# Binder variants against a clostridial ribonuclease P protein

The target was the protein component of ribonuclease P from Clostridia.

Target sequence: MVMKKTKMLKKNYEFKKVLTKGKCFSGKYIMAFIQKNNSKRLNFLGLAISTKVCKAVGRNRLKRLIRESYLLEESKIPEGYSIVFLWNKREKPENAYFKNIYDDVKKIFSKAELYSEKG

Starting minibinder: KLKEILEDYDPTEEEFEKEKGKMGFTLEVLLRLILRIKNGESNEDLEDAVYYIAEDPNDELDLDYN

Structure prediction before any mutation:
Amino acid sequence: MVMKKTKMLKKNYEFKKVLTKGKCFSGKYIMAFIQKNNSKRLNFLGLAISTKVCKAVGRNRLKRLIRESYLLEESKIPEGYSIVFLWNKREKPENAYFKNIYDDVKKIFSKAELYSEKG
Amino acid sequence: KLKEILEDYDPTEEEFEKEKGKMGFTLEVLLRLILRIKNGESNEDLEDAVYYIAEDPNDELDLDYN
């Protein structure tokens, strides 16, 4: 699976910047902090899930669902955004399946008005 | 509970910067978000995110570096 215009966030300070300065948009199962960055050519993606949600295998599954849902929408949003997705602790990870997470990604990007800028 | 935290916590930016070296990643994020709300930035999603974090501010976030 190859992200064409997105790189993963790599450092704690990168996550902290987005989480503290980004705008927040919620779906039912996930939420995202979104910050416009200065790259203009790249998006950056971070995935952050509380260790209290479930064990590491389950968290890796949630991260995979979010990453794959993001990839389907990557080409439809503008470049130059840093995005950190989180899991809503009020929801059980057993309720996570691809369609639910994908619908949330689309809702979040719609609420953030990222689709109107691209087209 | 969030409203109680917002009413009781009012550091200056200098005071916050002095103390942030003593707190974990998640708590620092929480307090930064609370300060944004107190400074007039508020919407339903931001407040919901703070409630999510405030339920257990000592939680560690599993940050995906890969």
């Amino acid at each position: 699976m190859v992200m064409k215009k997105t790189k993963m966030l790599k450092k704690n300070y990168e996550f902290k910047k987005v989480l503290t300065k980004g705008k927040c948009f919620s779906g039912k199962y996930i939420m995202a902090f979104i910050q416009k960055n200065n790259s203009k050519r790249l998006n950056f993606l971070g995935l952050a899930i509380s260790t209290k949600v479930c064990k590491a295998v389950g968290r890796n599954r949630l991260k995979r669902l979010i990453r794959e849902s993001y990839l389907l929408e990557e080409s439809k949003i503008p470049e130059g955004y840093s995005i950190v997705f989180l899991w809503n602790k009020r929801e059980k990870p057993e309720n996570a399946y691809f369609k639910n997470i994908y619908d949330d990604v689309k809702k979040i990007f719609s609420k953030a008005e990222l689709y109107s800028e691209k087209g | 509970k969030l409203k109680e935290i917002l009413e009781d916590y009012d550091p200056t930016e200098e005071e916050f910067e002095k103390e942030k070296g003593k707190m974990g990643f998640t708590l620092e994020v929480l307090l930064r978000l609370i300060l944004r709300i107190k400074n007039g930035e508020s919407n339903e999603d931001l407040e919901d995110a703070v409630y999510y974090i405030a339920e257990d501010p000592n939680d560690e976030l599993d940050l995906d570096y890969n």

All structures and changes in binding described here were computed by a model, and none was measured.

## E55Y

The first design carried E55Y and scored about level with the starting sequence, which remained the baseline. Glu55, in binder helix 4, had formed a salt bridge with target Arg90, whereas tyrosine only grazed target Lys89. Binder Tyr52 gained a hydrogen bond to Arg90, which may have offset the lost charge pair.

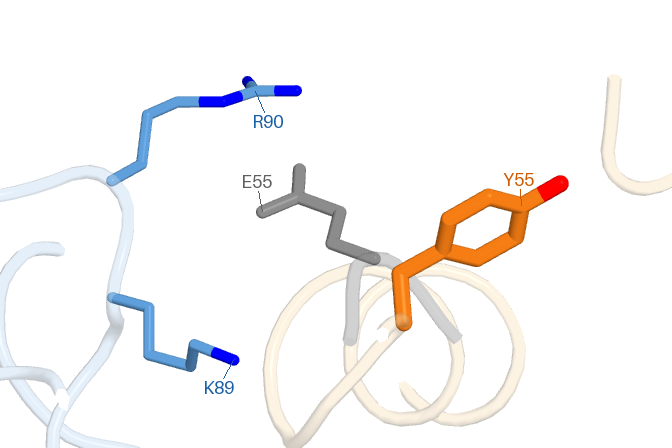
E55Y beside target Lys89 and Arg90, with the old side chain in gray, the new one in orange and target residues in blue. The close-ups each come from a single predicted structure, whose polar contacts are dashed; the text goes by what most predictions agree on, which may be fewer bonds.

## E28W and R32Y

Swapping E28W and R32Y together in binder helix 3 lowered predicted affinity, and neither was kept. Glu28 had formed a salt bridge with target Lys16, and Arg32 had rested against target Thr20. Neither aromatic replacement could be placed reliably, so the cause was uncertain, and the loss could not be assigned to either swap.

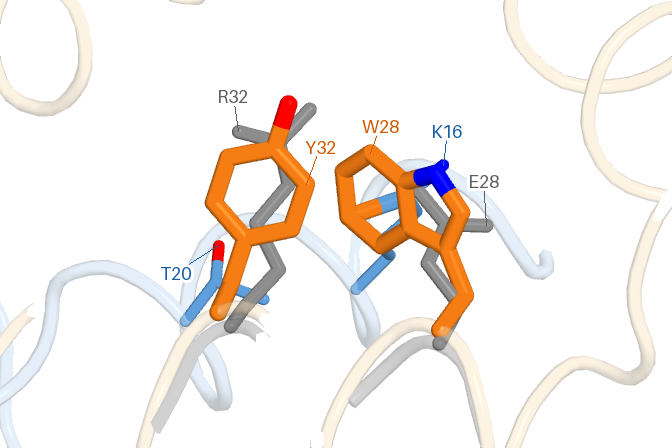
E28W and R32Y with target Lys16 and Thr20.

## E28D

With E28D, predicted affinity hardly moved, and the baseline kept Glu28. Aspartate retained the negative charge that had paired with target Lys16, on a shorter side chain. Its position was uncertain, leaving open whether the salt bridge survived.

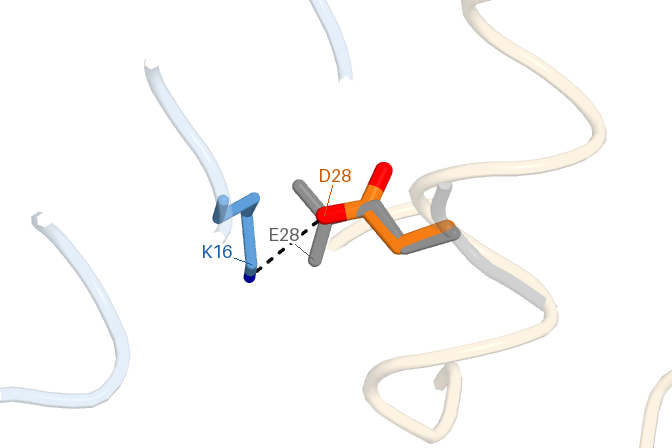
E28D with target Lys16.

## F16Y

F16Y, in binder helix 2, produced a large predicted gain and became the baseline. Neither phenylalanine nor tyrosine made a persistent contact with the target, so the contacts did not explain the result. The added hydroxyl may have affected the binder's own fold, but that is conjecture.

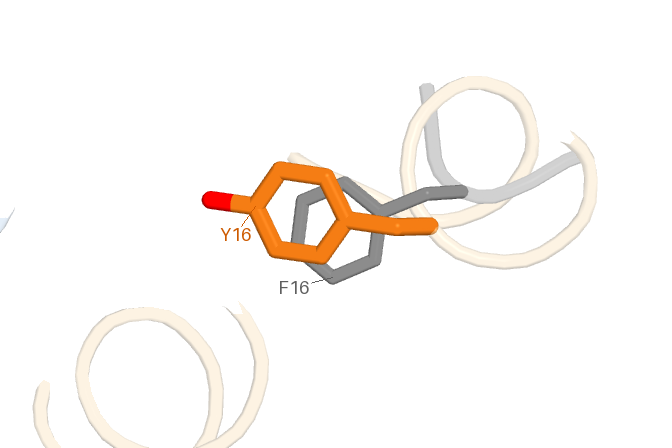
F16Y, with no target residue close enough to be drawn.

## A49I

The A49I design scored about the same as the new baseline and was set aside. Ala49, in binder helix 4, had touched target Phe33, and isoleucine extended that contact to target Cys24 and Met31. The patch apparently had room for a larger hydrophobic side chain without rewarding it.

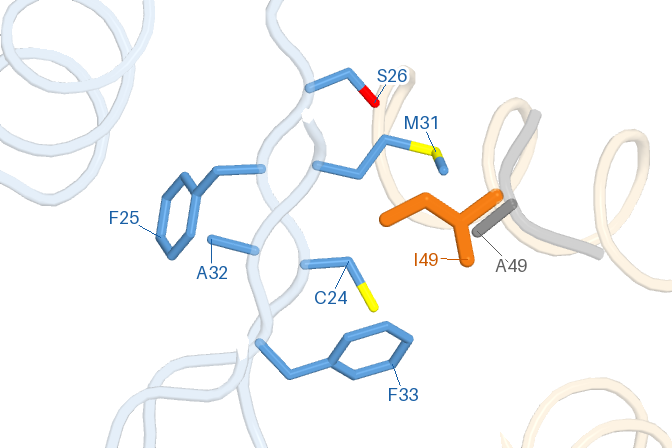
A49I among target residues including Cys24, Met31 and Phe33.

## D45L and D62P

Combining D45L with D62P was predicted to destabilize the complex severely, and both swaps were dropped. Asp45, in binder helix 4, had lain against target Cys24, Phe25 and Ser26, hydrogen-bonded to the Ser26 backbone and paired with target Lys111. Leucine kept only the packing against Ser26.

Asp62, in the binder's strand, had made a backbone hydrogen bond with target Ile49 and salt bridges with target Arg59 and Lys63. Proline, which has neither a charge nor an amide hydrogen, replaced these with a contact to target Thr51, and binder Glu60 lost its backbone pairing with that threonine. Both sites lost polar bonds, so either swap could have driven the fall.

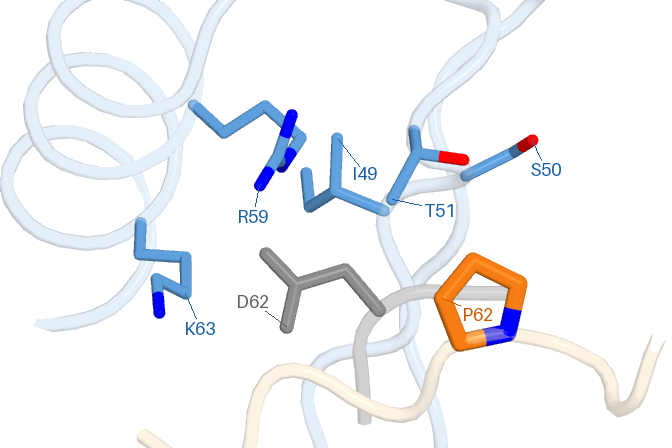
D62P with target Ile49, Ser50, Thr51, Arg59 and Lys63.

## F25S

Swapping in F25S caused a large predicted loss, so the phenylalanine stayed. Binder Phe25, in helix 3, had nestled against Asn12, Phe15, Lys16 and Leu19 on a target helix. Serine offered only a hydrogen bond to Asn12, probably a poor exchange for the surface the ring had buried.

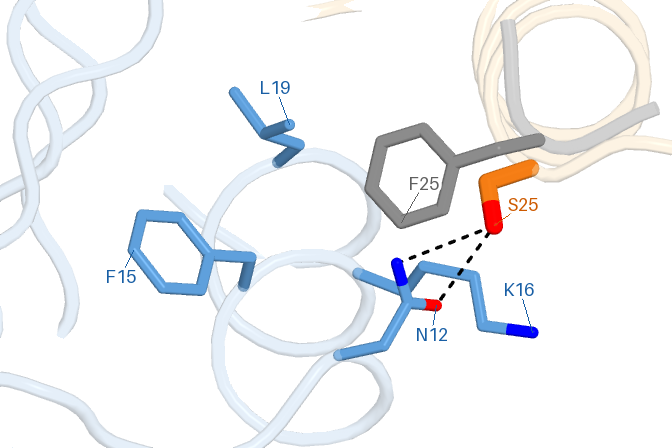
F25S with target Asn12, Phe15, Lys16 and Leu19.

## L61V

L61V, in the binder's strand, left predicted affinity essentially unchanged and was not adopted. Leucine had leaned on target Ser50, while valine met target Ala48 and Ile49 instead. Valine generally suits strands, and the two packing arrangements seemed to be of similar worth.

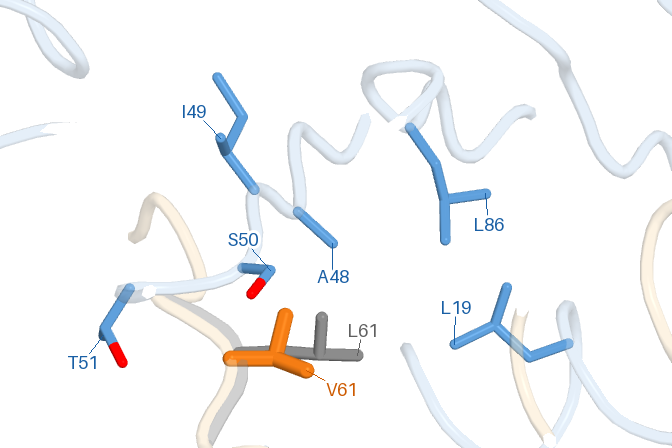
L61V with target residues including Ala48, Ile49 and Ser50.

## D59A

The D59A design scored on a par with the baseline, which stood. Asp59, in the binder loop before the strand, had hydrogen-bonded to target Ser50 and formed a salt bridge with target Lys89. Alanine merely brushed Ser50. Those polar bonds may have contributed little, as often happens where water competes for them.

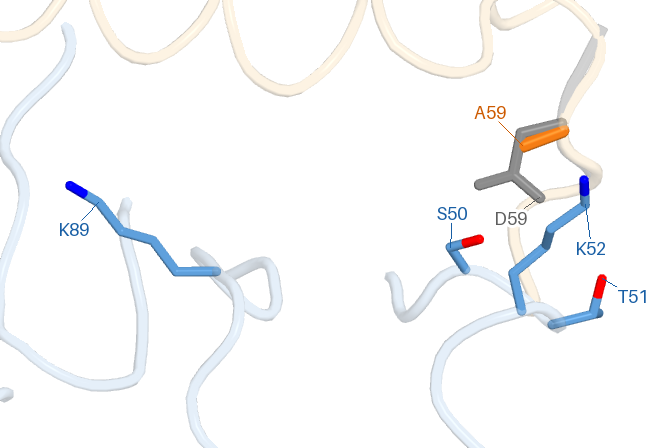
D59A with target Ser50, Thr51, Lys52 and Lys89.

## Y65N

With Y65N, near the binder's C terminus, predicted affinity rose, and the swap joined F16Y in the baseline. Tyrosine had rested against target Lys10 and Phe15. Asparagine kept those contacts and added hydrogen bonds to the Lys10 backbone and target Asn12, while neighboring binder Asp64 gained a salt bridge with target Lys63. A compact amide probably matched these polar groups better than the bulky ring had.

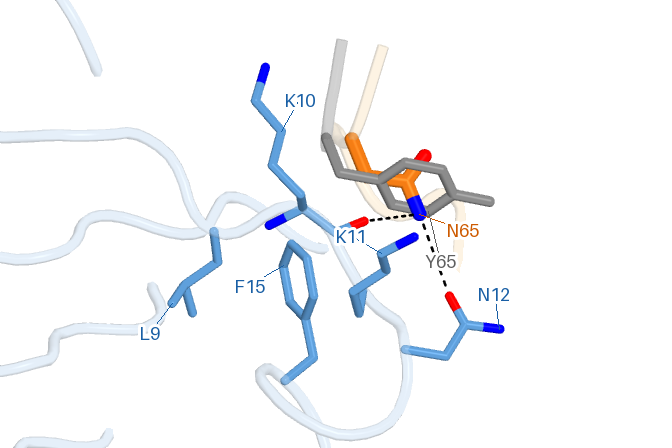
Y65N with target residues including Lys10, Asn12 and Phe15.

## R36L

R36L scored below the baseline and was discarded. Arg36, in binder helix 3, had hydrogen-bonded to the backbone of target Thr20 and Gly22. Leucine's side chain cannot donate such bonds and scarcely reached Thr20. Their loss likely outweighed new contacts from binder Asn43 to target Cys24 and from binder Leu46 to target Phe33.

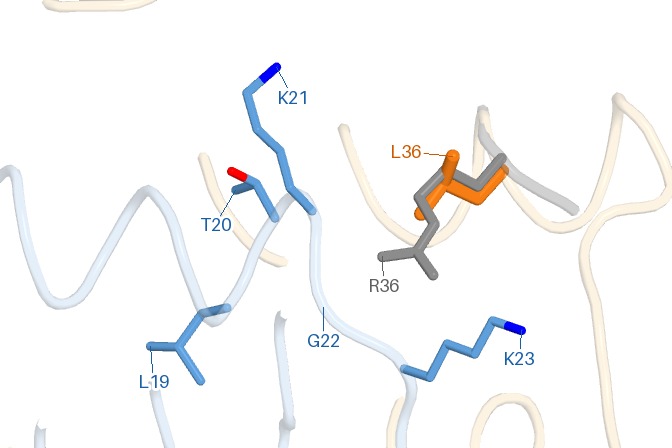
R36L with the target stretch from Leu19 to Lys23.

## D62F

D62F brought a predicted loss, so the binder kept Asp62. Phenylalanine preserved the backbone bond with target Ile49 and lay against target Thr51 and Lys63, but gave up the salt bridges to target Arg59 and Lys63. Binder Glu60 also lost its hold on Thr51. Consistent with the earlier proline design, this suggested that the basic patch favors an acid, even when the Ile49 pairing survives.

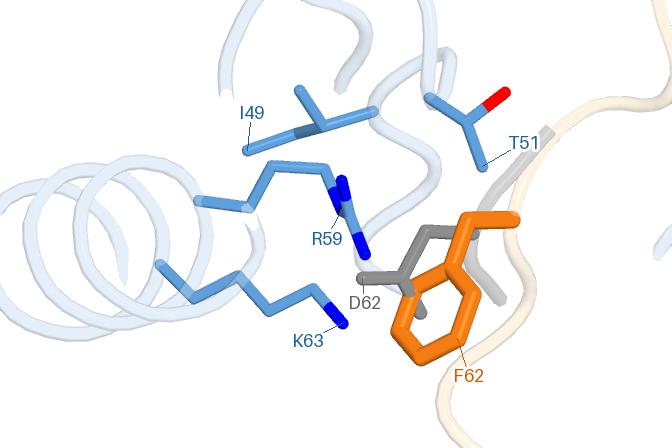
D62F with target Ile49, Thr51, Arg59 and Lys63.

## E55K

After the charge reversal E55K, predicted affinity fell, and Glu55 was retained. Lysine lost the salt bridge with target Arg90 and found no lasting partner, while binder Tyr52 lost contact with target Met31 and Asn88. Since tyrosine at position 55 had removed the same bridge without penalty, repulsion from Arg90 or the disturbed Tyr52 packing was the likelier cause.

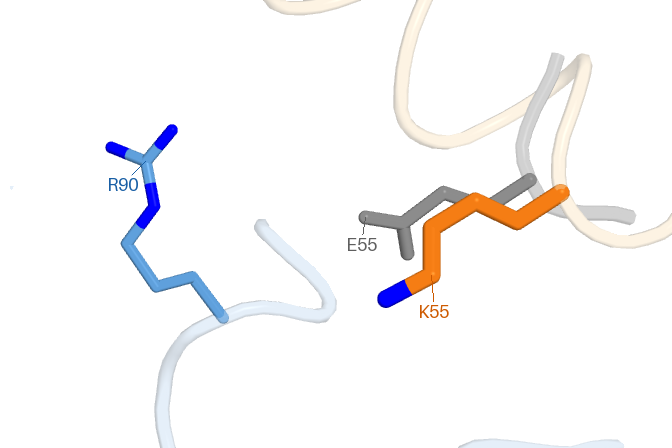
E55K with target Arg90.

## I53F

I53F, in binder helix 4, was predicted to stabilize the complex and was carried forward. Isoleucine had only skimmed target Lys89, whereas phenylalanine packed against target Phe33. Binder Tyr52 traded contacts with target Asn88 and Arg90 for one with target Leu86 and a hydrogen bond to the backbone of target Trp87. The larger ring probably helped by reaching hydrophobic surface on the target's strands.

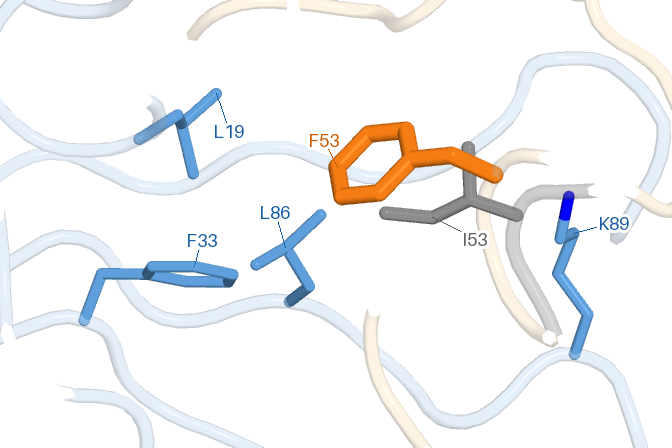
I53F with target Leu19, Phe33, Leu86 and Lys89.

## D48K and Y51E

The design pairing D48K and Y51E, both in binder helix 4, scored above the baseline and replaced it. Position 48 stayed at the fringe of target Ser26 and Met31, and position 51 had no stable target contact before or after. Nearby, binder Tyr52 regained target Asn88, binder Phe53 reached target Leu86, and binder Glu55 paired with target Arg90. The benefit may therefore have been indirect, and neither swap could be credited alone.

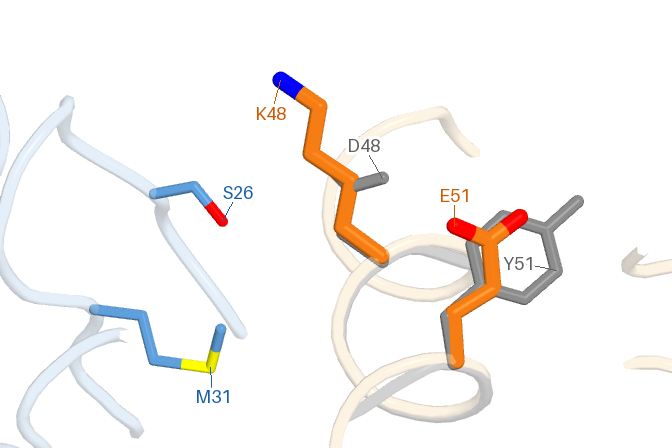
D48K and Y51E with target Ser26 and Met31.

## L63F

L63F, in the binder's strand, made no appreciable difference to predicted affinity and was left out. Both side chains sat against target Asn12, Phe15 and Ala48, suggesting that leucine already filled the site adequately. Elsewhere, binder Leu61 gained contact with Ala48, and binder Asp64 lost its salt bridge with target Lys63.

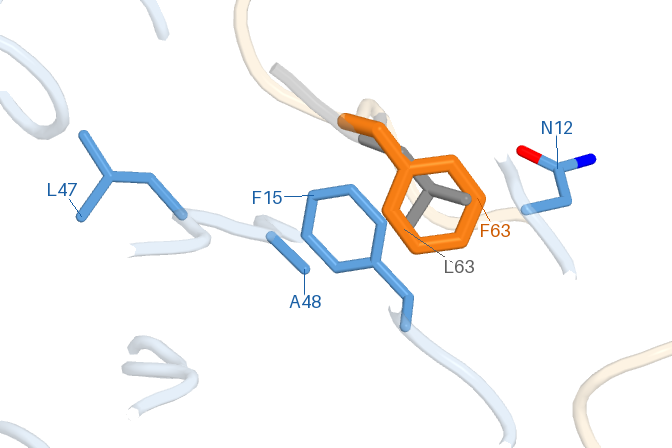
L63F with target Asn12, Phe15, Leu47 and Ala48.

## F16Y, D48K, Y51E, I53F and Y65N together

The best design in the series carried these five swaps. It scored far above the starting sequence, and its interface was predicted with confidence.

Final sequence: KLKEILEDYDPTEEEYEKEKGKMGFTLEVLLRLILRIKNGESNEDLEKAVEYFAEDPNDELDLDNN

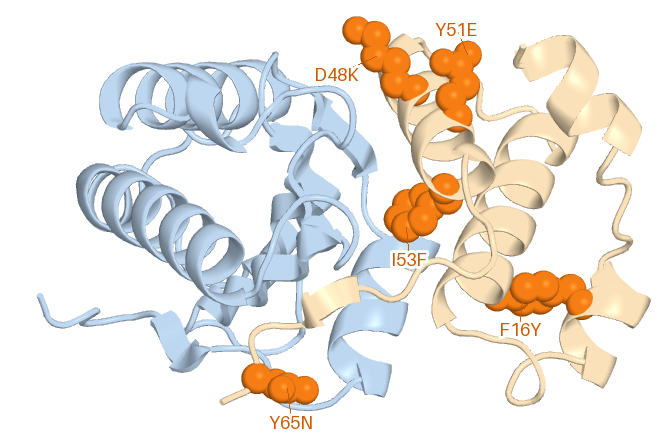
The whole final complex, with the target in pale blue, the binder in pale orange and side chains that differ from the start as orange spheres.

## What the predictions favor against this target

The predictions favored aromatic side chains at two hydrophobic sites: binder Phe25 against target Phe15 and Leu19, and binder Phe53 against target Phe33 and Leu86. Extra bulk at binder positions 49 and 63 added nothing evident, and positions 59 and 61 tolerated smaller residues.

The preferred designs paired the backbone of binder residues 60, 62 and 64 with target Thr51, Ile49 and Leu47, with acids at 62 and 64 facing target Arg59, Lys63 and Arg67. They also used binder Arg36 and Asn65 to hydrogen-bond to the target's backbone, and kept binder Asp45 against target Ser26 and Lys111, although that position was never changed alone. Binder Tyr16 and the Lys48 and Glu51 pair were favored without a direct contact to explain why.

The models argued against a small polar residue at binder position 25, hydrophobic replacements for Arg36 or Asp62, the combination of D45L and D62P, and a positive charge at position 55 beside target Arg90.